Minibinder design against a GDSL family lipase from Bacillota

A serine is the landmark of this site: it belongs to the glycine-aspartate-serine motif that supplies the catalytic nucleophile in GDSL family lipases. The target is one such lipase from Bacillota, possibly a single domain of it, and the binder is a 90-residue helical minibinder. All structures and binding changes described here come from computation, not from measurement.

Target sequence: MPTIVALGDSITYGYPFTPDVSWVERLRRETGWKVINSGVSGDTFDDMALRLETDVFTHKPDIVILMGGTNDVYVGLSQPRIQKSFKAIIDALEAENIKIIVGIPLPVDDATERPLQLWRSWLRQFCEDKGIAIIDFHQDFMDERGKMKEDLFLDGCHPRVKGYEIMGERVIKSLAELDLLIRKS

Starting binder: EPNYLFFAMPERIAAKAERLGGLVKVDLKIGEKKVKVEFDWKEYQKMTNEERVEYVKEKERKLKEAVDYGRSKGYTPEEIFKIFMESLNA

The two are predicted to dock like this:
């Protein structure tokens, strides 16, 4: 049974609700695994990097589910700068022989969606090139017209309870598909 | 442009209130506009999820007043966020 740390921001934490609403707690309940929610509201990748010892390594995880970039975009960091801080986390986790799974972040309802989509595109390609598994949370929040499903959100970026439930279903499905693919190859 | 920074501000206050396990007060001044925002972690923990939504939305509304004022006076989102972070960490 693996130990999993979910490293991320407010949408990993489960803001504004209790962490038991987060997709992270749903994963813990459904699997019975040791799953730690290390979501911190407002974090950039630089912020996450500063707390790797206390919030990740101390738990001795087998797996880290990493999701972020939304706050980096909000605060105006360039794509190369975000890529650099993200890679620094990837490198630190790999140095500890921790398996990495990357969450693709949700849409937002404003002009920051444009650079956030550039971040998602880069992130998908980077993970594909490195053989890093992803959990595509983004796809479940888009309608057939390619627009954000606003009824799943409290505001321009934070999910309602139903939105977090959808993320919980996605993480379970994605991990099952990963195990299935590994077993069949 | 959109006032997306006011979405990020309440969650950062909440994070500090959680870390401290108590009451956080933020006195935000942007130009001549002053707003006061409080976040009481102990009371927040007692709230239902529906009550939490109303609680954070009230914080958002107060912060939006200062954000909208600052934007009308030519402050950039980055300048407003910097002022907020200084107030939060004061």
């Amino acid at each position: 049974m693996p130990t999993i740390v979910a490293l991320g921001d407010s949408i990993t934490y489960g803001y504004p609700f209790t962490p038991d609403v987060s997709w992270v707690e749903r994963l813990r309940r459904e699997t019975g695994w040791k799953v730690i929610n290390s979501g911190v509201s407002g974090d950039t990748f630089d912020d996450m990097a500063l707390r790797l010892e206390t919030d990740v390594f101390t738990h001795k995880p087998d797996i880290v589910i990493l999701m972020g970039g939304t706050n980096d975009v909000y605060v105006g960091l360039s794509q190369p700068r975000i890529q650099k801080s993200f890679k620094a986390i990837i490198d630190a986790l790999e140095a500890e022989n921790i398996k990495i799974i990357v969450g693709i972040p949700l849409p937002v309802d404003d002009a920051t969606e444009r650079p956030l989509q550039l971040w998602r595109s880069w992130l998908r390609q980077f993970c594909e090139d490195k053989g890093i598994a992803i959990i595509d949370f983004h796809q479940d929040f888009m309608d057939e017209r390619g627009k954000m499903k606003e009824d799943l959100f409290l505001d321009g970026c934070h999910p309602r309870v139903k939105g977090y439930e959808i993320m919980g279903e996605r993480v379970i499905k994605s991990l099952a598909e990963l195990d299935l693919l590994i077993r069949k190859s | 442009e959109p006032n997306y920074l006011f979405f990020a501000m309440p969650e950062r206050i909440a994070a500090k209130a959680e870390r401290l396990g108590g009451l956080v007060k933020v006195d935000l001044k942007i130009g001549e506009k002053k707003v006061k925002v409080e976040f009481d972690w102990k009371e927040y923990q007692k709230m239902t999820n529906e009550e939490r939504v109303e609680y954070v939305k009230e914080k958002e509304r107060k912060l939006k007043e200062a954000v909208d004022y600052g934007r009308s006076k030519g402050y950039t989102p980055e300048e407003i966020f910097k002022i907020f972070m200084e107030s939060l960490n004061a």

The serine is the target's S10. In the starting model, the binder's first helix reaches it and the nearby H158, while the loop before that helix lies by target Y74 and D110. The third helix runs along the target loop from Y15 to T18, and the fourth meets target V75. Every swap is in the binder, and each mutant is built on and compared with the best design so far.

1. N49Q, in the third helix, is predicted to diminish binding sharply. The asparagine packs against target F17, and so does the glutamine, which carries the same amide on a longer side chain. Binder R52 loses touch with target T18, while binder E11 packs more closely against target S10, G42 and H158. These small shifts do not explain so large a drop. The starting design stays in place.

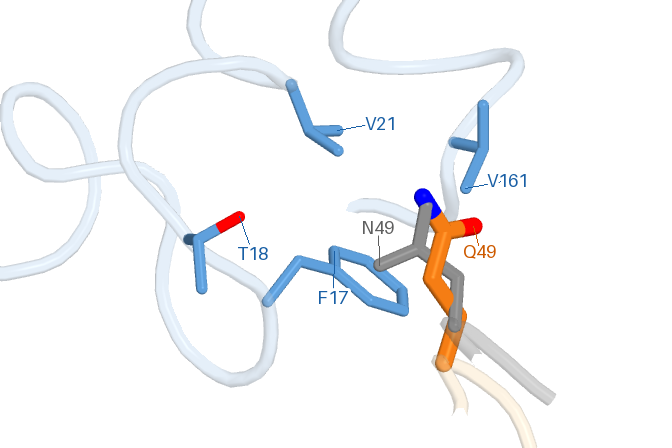
N49Q beside target F17, T18, V21 and V161, with the old side chain in gray, the new one in orange and the target's residues in blue. These views use one predicted model apiece and draw its polar contacts as dashes; some don't hold up in repeat predictions, and the text doesn't count them.

2. N49F/E60S, both in the third helix, is predicted to be harmful. The phenylalanine keeps the contact with target F17 and extends to V21 and V161, and the serine removes a negative charge that sat close to target D155. Binder R12 also gains a salt bridge to target D47, though R52 again leaves T18. More hydrophobic contact and less repulsion would normally help, so the contacts leave the result unexplained. Position 49 may prefer a short side chain, since both larger residues appear in poorer mutants, but E60S could share the blame here.

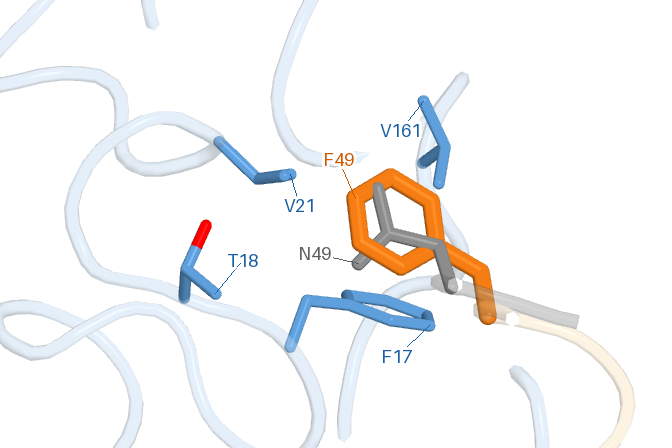
N49F with target F17, T18, V21 and V161.

3. Y4M/R52F, in the N-terminal loop and the third helix, is predicted to destabilize the complex severely. Before the swaps, Y4 rests on target Y74, D110 and T112, and R52 on target F17 and T18. Afterwards the model cannot place the binder reliably, so there are no new contacts to read. One swap removes a ring and the other a charge, in separate parts of the interface, and either could be responsible.

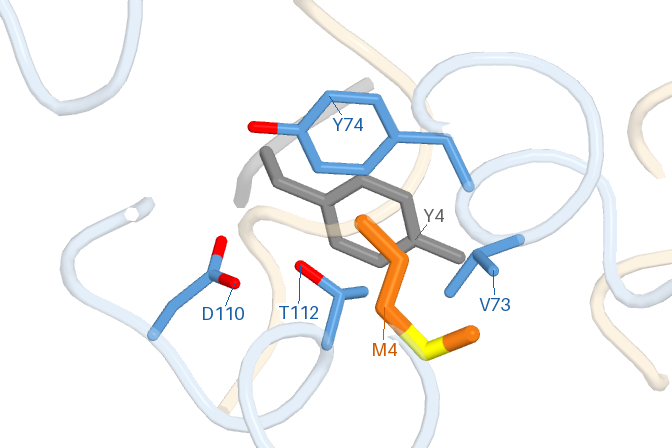
Y4M with target V73, Y74, D110 and T112.

4. With P2H/V56M, in the N-terminal loop and the third helix, predicted binding is diminished. P2 has no lasting contact with the target, and the histidine only grazes D110. V56 sits against target Y15 and P16, whereas the methionine holds Y15 alone. Binder K57 also loses its hydrogen bond to the backbone of target L154, and binder F7 and R52 each give up some packing, despite gains at E11 and R12. The longer side chain may shift the third helix, although this pair does not isolate it.

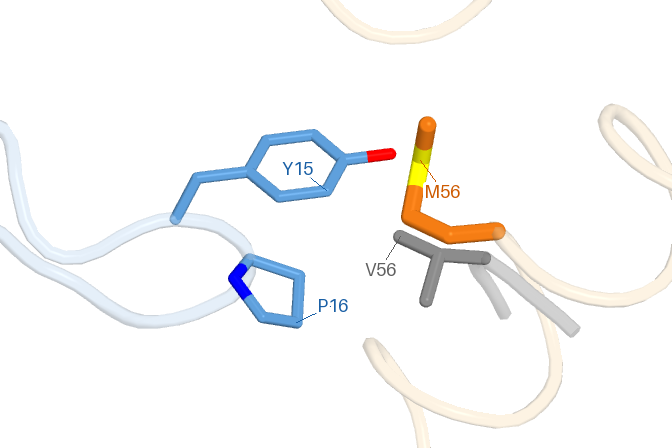
V56M next to target Y15 and P16.

5. V56F on its own is predicted to be very harmful. The compact valine against target Y15 and P16 becomes a large, rigid ring, and no trustworthy bound arrangement emerges. Phenylalanine is hydrophobic enough for such neighbours, so lack of room is the likelier problem.

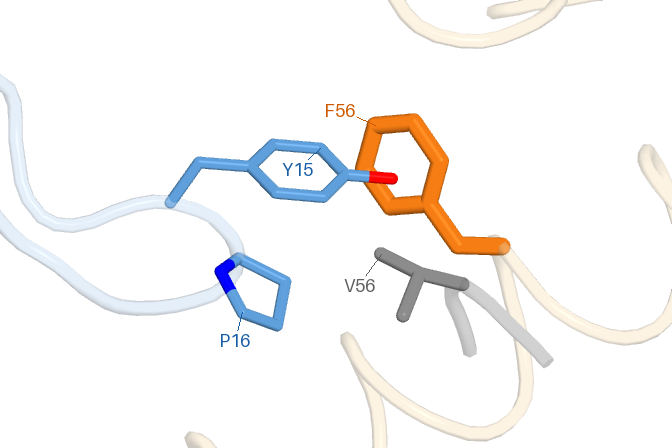
V56F next to target Y15 and P16.

6. V56L is predicted to diminish binding by a wide margin. Leucine packs on target Y15 and P16 just as valine does, and the only contact lost is that of binder R52 with target T18. The contacts alone do not account for the drop. Leucine is one carbon larger and branches farther from the backbone, which suggests that this spot is sensitive to shape as well as to hydrophobicity.

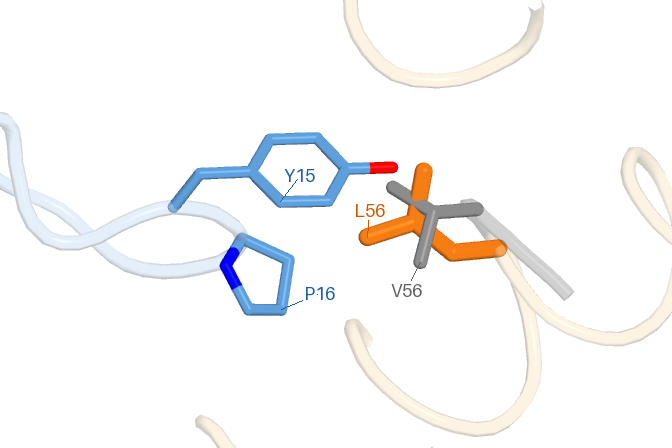
V56L beside target Y15 and P16.

7. For V56E, the prediction is a strongly destabilized complex. A carboxylate replaces the nonpolar contact with target Y15 and P16, and the binder's position becomes uncertain. Burying a charge against these rings is probably costly. Glutamate, like methionine, phenylalanine and leucine, also reaches farther than valine, so a tight fit is the simplest inference that covers them all. The starting design is still the best design so far.

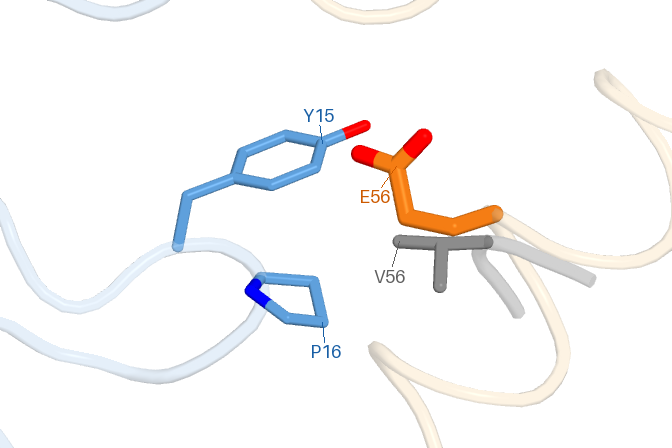
V56E beside target Y15 and P16.

8. P2S/Y4H, both in the N-terminal loop, is predicted to boost binding. The serine brushes target D110, where the proline had no stable contact. The histidine keeps the tyrosine's packing on target Y74 and D110 and gives up T112, but it adds a hydrogen bond to D109 and another, through the backbone, to D110. Nearby, binder L5 now packs on target V75, F7 on H158 and E11 on S10. A smaller, polar ring plausibly suits this acidic edge, and removing proline may free the loop, but the two effects cannot be separated. The R52 contact with T18 disappears here too, so its loss is a poor explanation for the earlier drops. Both swaps are carried forward.

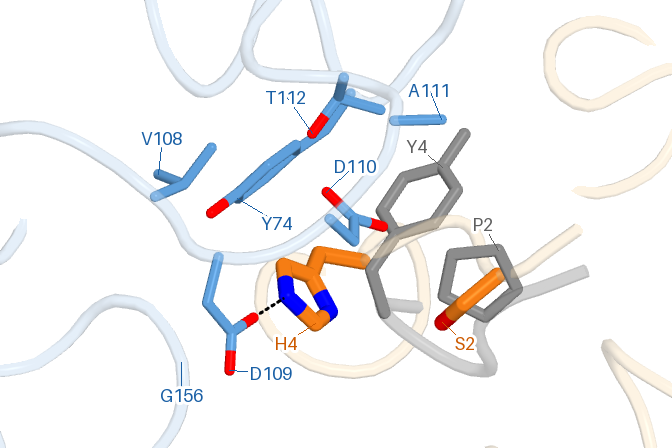
Y4H and P2S with the target residues around them, including Y74, D109, D110, A111 and T112.

9. A8V, in the first helix, is predicted to stabilize the complex. Alanine only just reaches target G42, N71 and Y74, whereas valine packs against Y74 and V75. Its two extra methyl groups probably fill a small hydrophobic gap. As a lone swap it can take the credit, and it joins the best design so far.

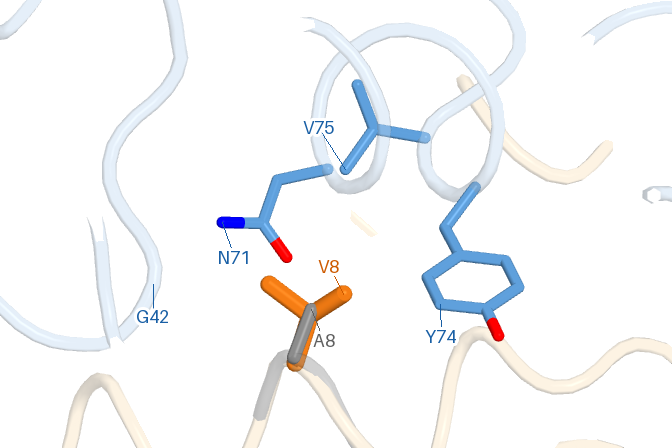
A8V among target G42, N71, Y74 and V75.

10. P10A/E78L, in the first and fourth helices, is predicted to be helpful. Binder position 10 makes only a glancing contact with target Y15, before and after. At position 78, leucine keeps the backbone-to-backbone hydrogen bond with target V75 and loses the glutamate's packing on G76. No new contact explains the gain. Alanine may make a steadier helix than proline, or leucine may suit the nonpolar surroundings of V75, but neither is tested alone. Both are kept.

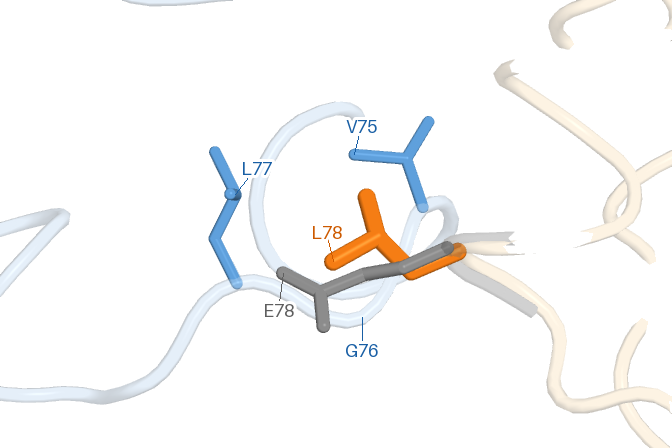
E78L near target V75, G76 and L77.

11. V8R is predicted to diminish binding greatly. In the best design so far, V8 nestles among target G42, N71, Y74 and V75. Arginine keeps only Y74 of these and stretches toward C157. Binder L5 and L78 both lose their hold on target V75, and new hydrogen bonds from binder N49 to target T18 do not make up for the changes. Taken with A8V, this suggests a pocket with room for a little more than alanine, but not for a long, charged side chain. Valine stays.

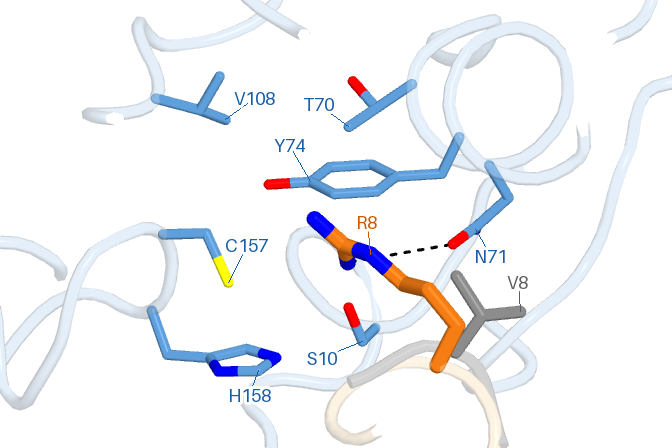
V8R with target residues including S10, N71, Y74, C157 and H158.

12. S2D/F81E, in the N-terminal loop and the fourth helix, leaves predicted binding about the same. S2 by now forms a backbone-to-backbone hydrogen bond with target A111, while the aspartate only skims D110 and A111. Glutamate at 81 still packs on target V75, as the phenylalanine does. Target Y74 trades its contact with binder H4 for one with N3, and binder R12 loses its hydrogen bond to the G42 backbone. Both positions seem tolerant, unless the two effects cancel. Neither swap is adopted.

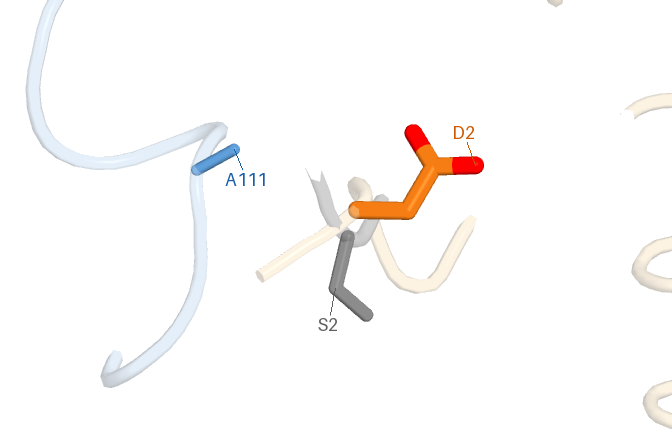
S2D next to target A111.

13. E1A, at the binder's N-terminus, is predicted to be harmless. The glutamate scarcely meets target A111, and the alanine makes no persistent contact. Binder H4 switches a hydrogen bond from target D110 to D109, which suggests that either aspartate can serve as its partner. With no gain, the swap is left out.

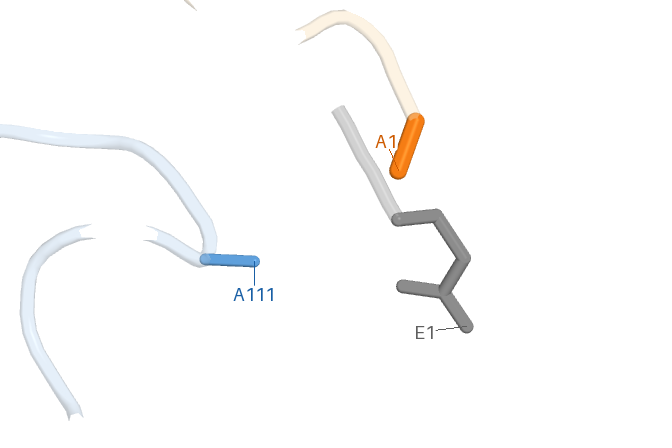
E1A next to target A111.

14. E11D, in the first helix, is predicted to make little difference to binding. The glutamate hydrogen bonds to target S10, H158 and the backbone of G42, and packs on S10, Y15 and S41. The shorter aspartate loses the Y15 contact and the backbone bond, yet still bonds to S10 and H158 while packing on S41 and G42. Keeping a carboxylate on that serine and histidine may be what preserves the fit, though no uncharged residue is tried here. The best design so far keeps E11.

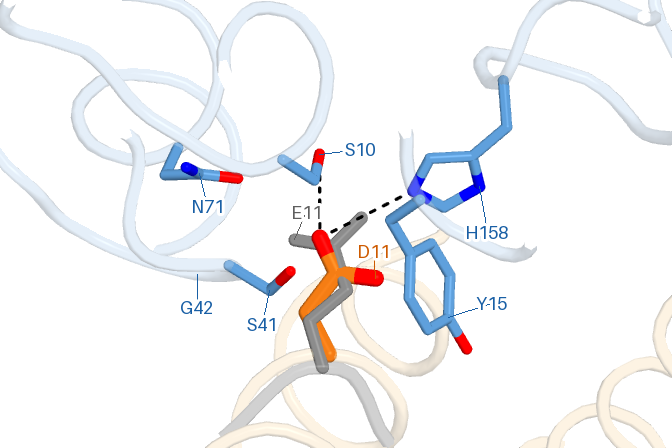
E11D with target S10, Y15, S41, G42, N71 and H158.

15. S2E/F7L, in the N-terminal loop and the first helix, is predicted to be roughly neutral. Glutamate keeps the serine's hydrogen bond to target A111, as one would expect of a bond between backbones. F7 packs on target D155, C157 and H158, and leucine retains only D155. Binder H4 also loses target Y74 and V8 loses V75, while E11 gains packing on H158. The contacts do not show why these losses cost so little. The pair is not carried forward.

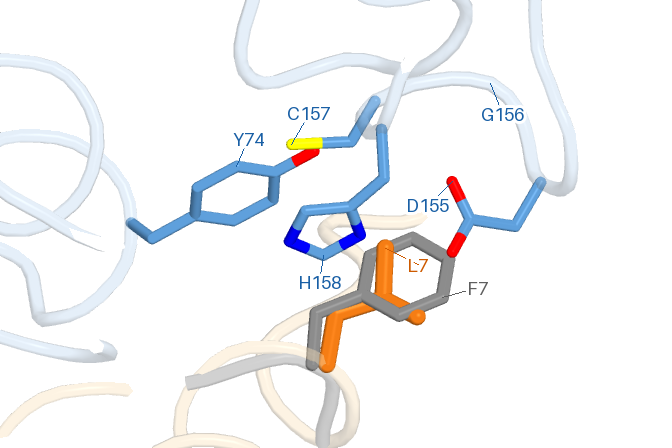
F7L with target Y74, D155, G156, C157 and H158.

The best design overall is mutant 10, which carries P2S/Y4H/A8V/P10A/E78L. It is predicted to bind far better than the starting design, and its interface is modelled with confidence.

Final binder: ESNHLFFVMAERIAAKAERLGGLVKVDLKIGEKKVKVEFDWKEYQKMTNEERVEYVKEKERKLKEAVDYGRSKGYTPLEIFKIFMESLNA

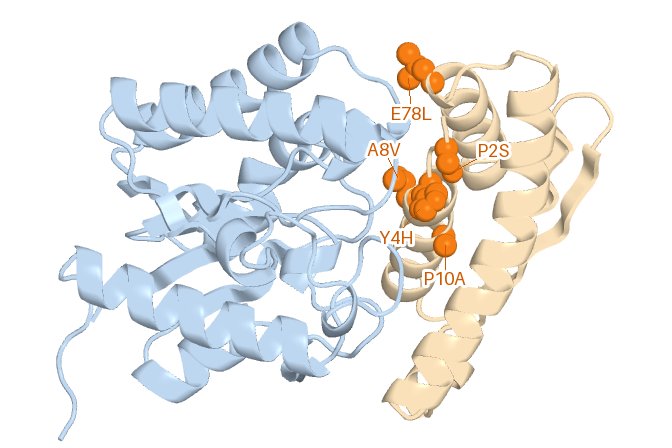
The final complex, with the target in pale blue, the binder in pale orange and the side chains that differ from the start as orange spheres.

At the centre of this target, the predictions favor a carboxylate at binder position 11, either glutamate or aspartate, bonded to target S10 and H158. Beside it, they favor a small, branched hydrophobic residue at position 8, against target Y74 and V75. At the acidic D109 and D110 edge, they favor histidine at position 4, introduced together with serine at 2. Alanine at 10 and leucine at 78 are likewise supported only as a pair. Along the target's Y15 to F17 loop, the preference is to keep V56 and N49.

Binder R12, which forms a salt bridge with target D47, also contributes contacts, as do E18 on target Y13, Y44 on the P16 backbone and V53 on F17 and L154, but none of these is varied. Positions 1, 2, 7 and 81 appear more forgiving. The predictions argue against a longer or bulkier side chain at 56, glutamine and possibly other larger residues at 49, arginine at 8, and the Y4M/R52F combination.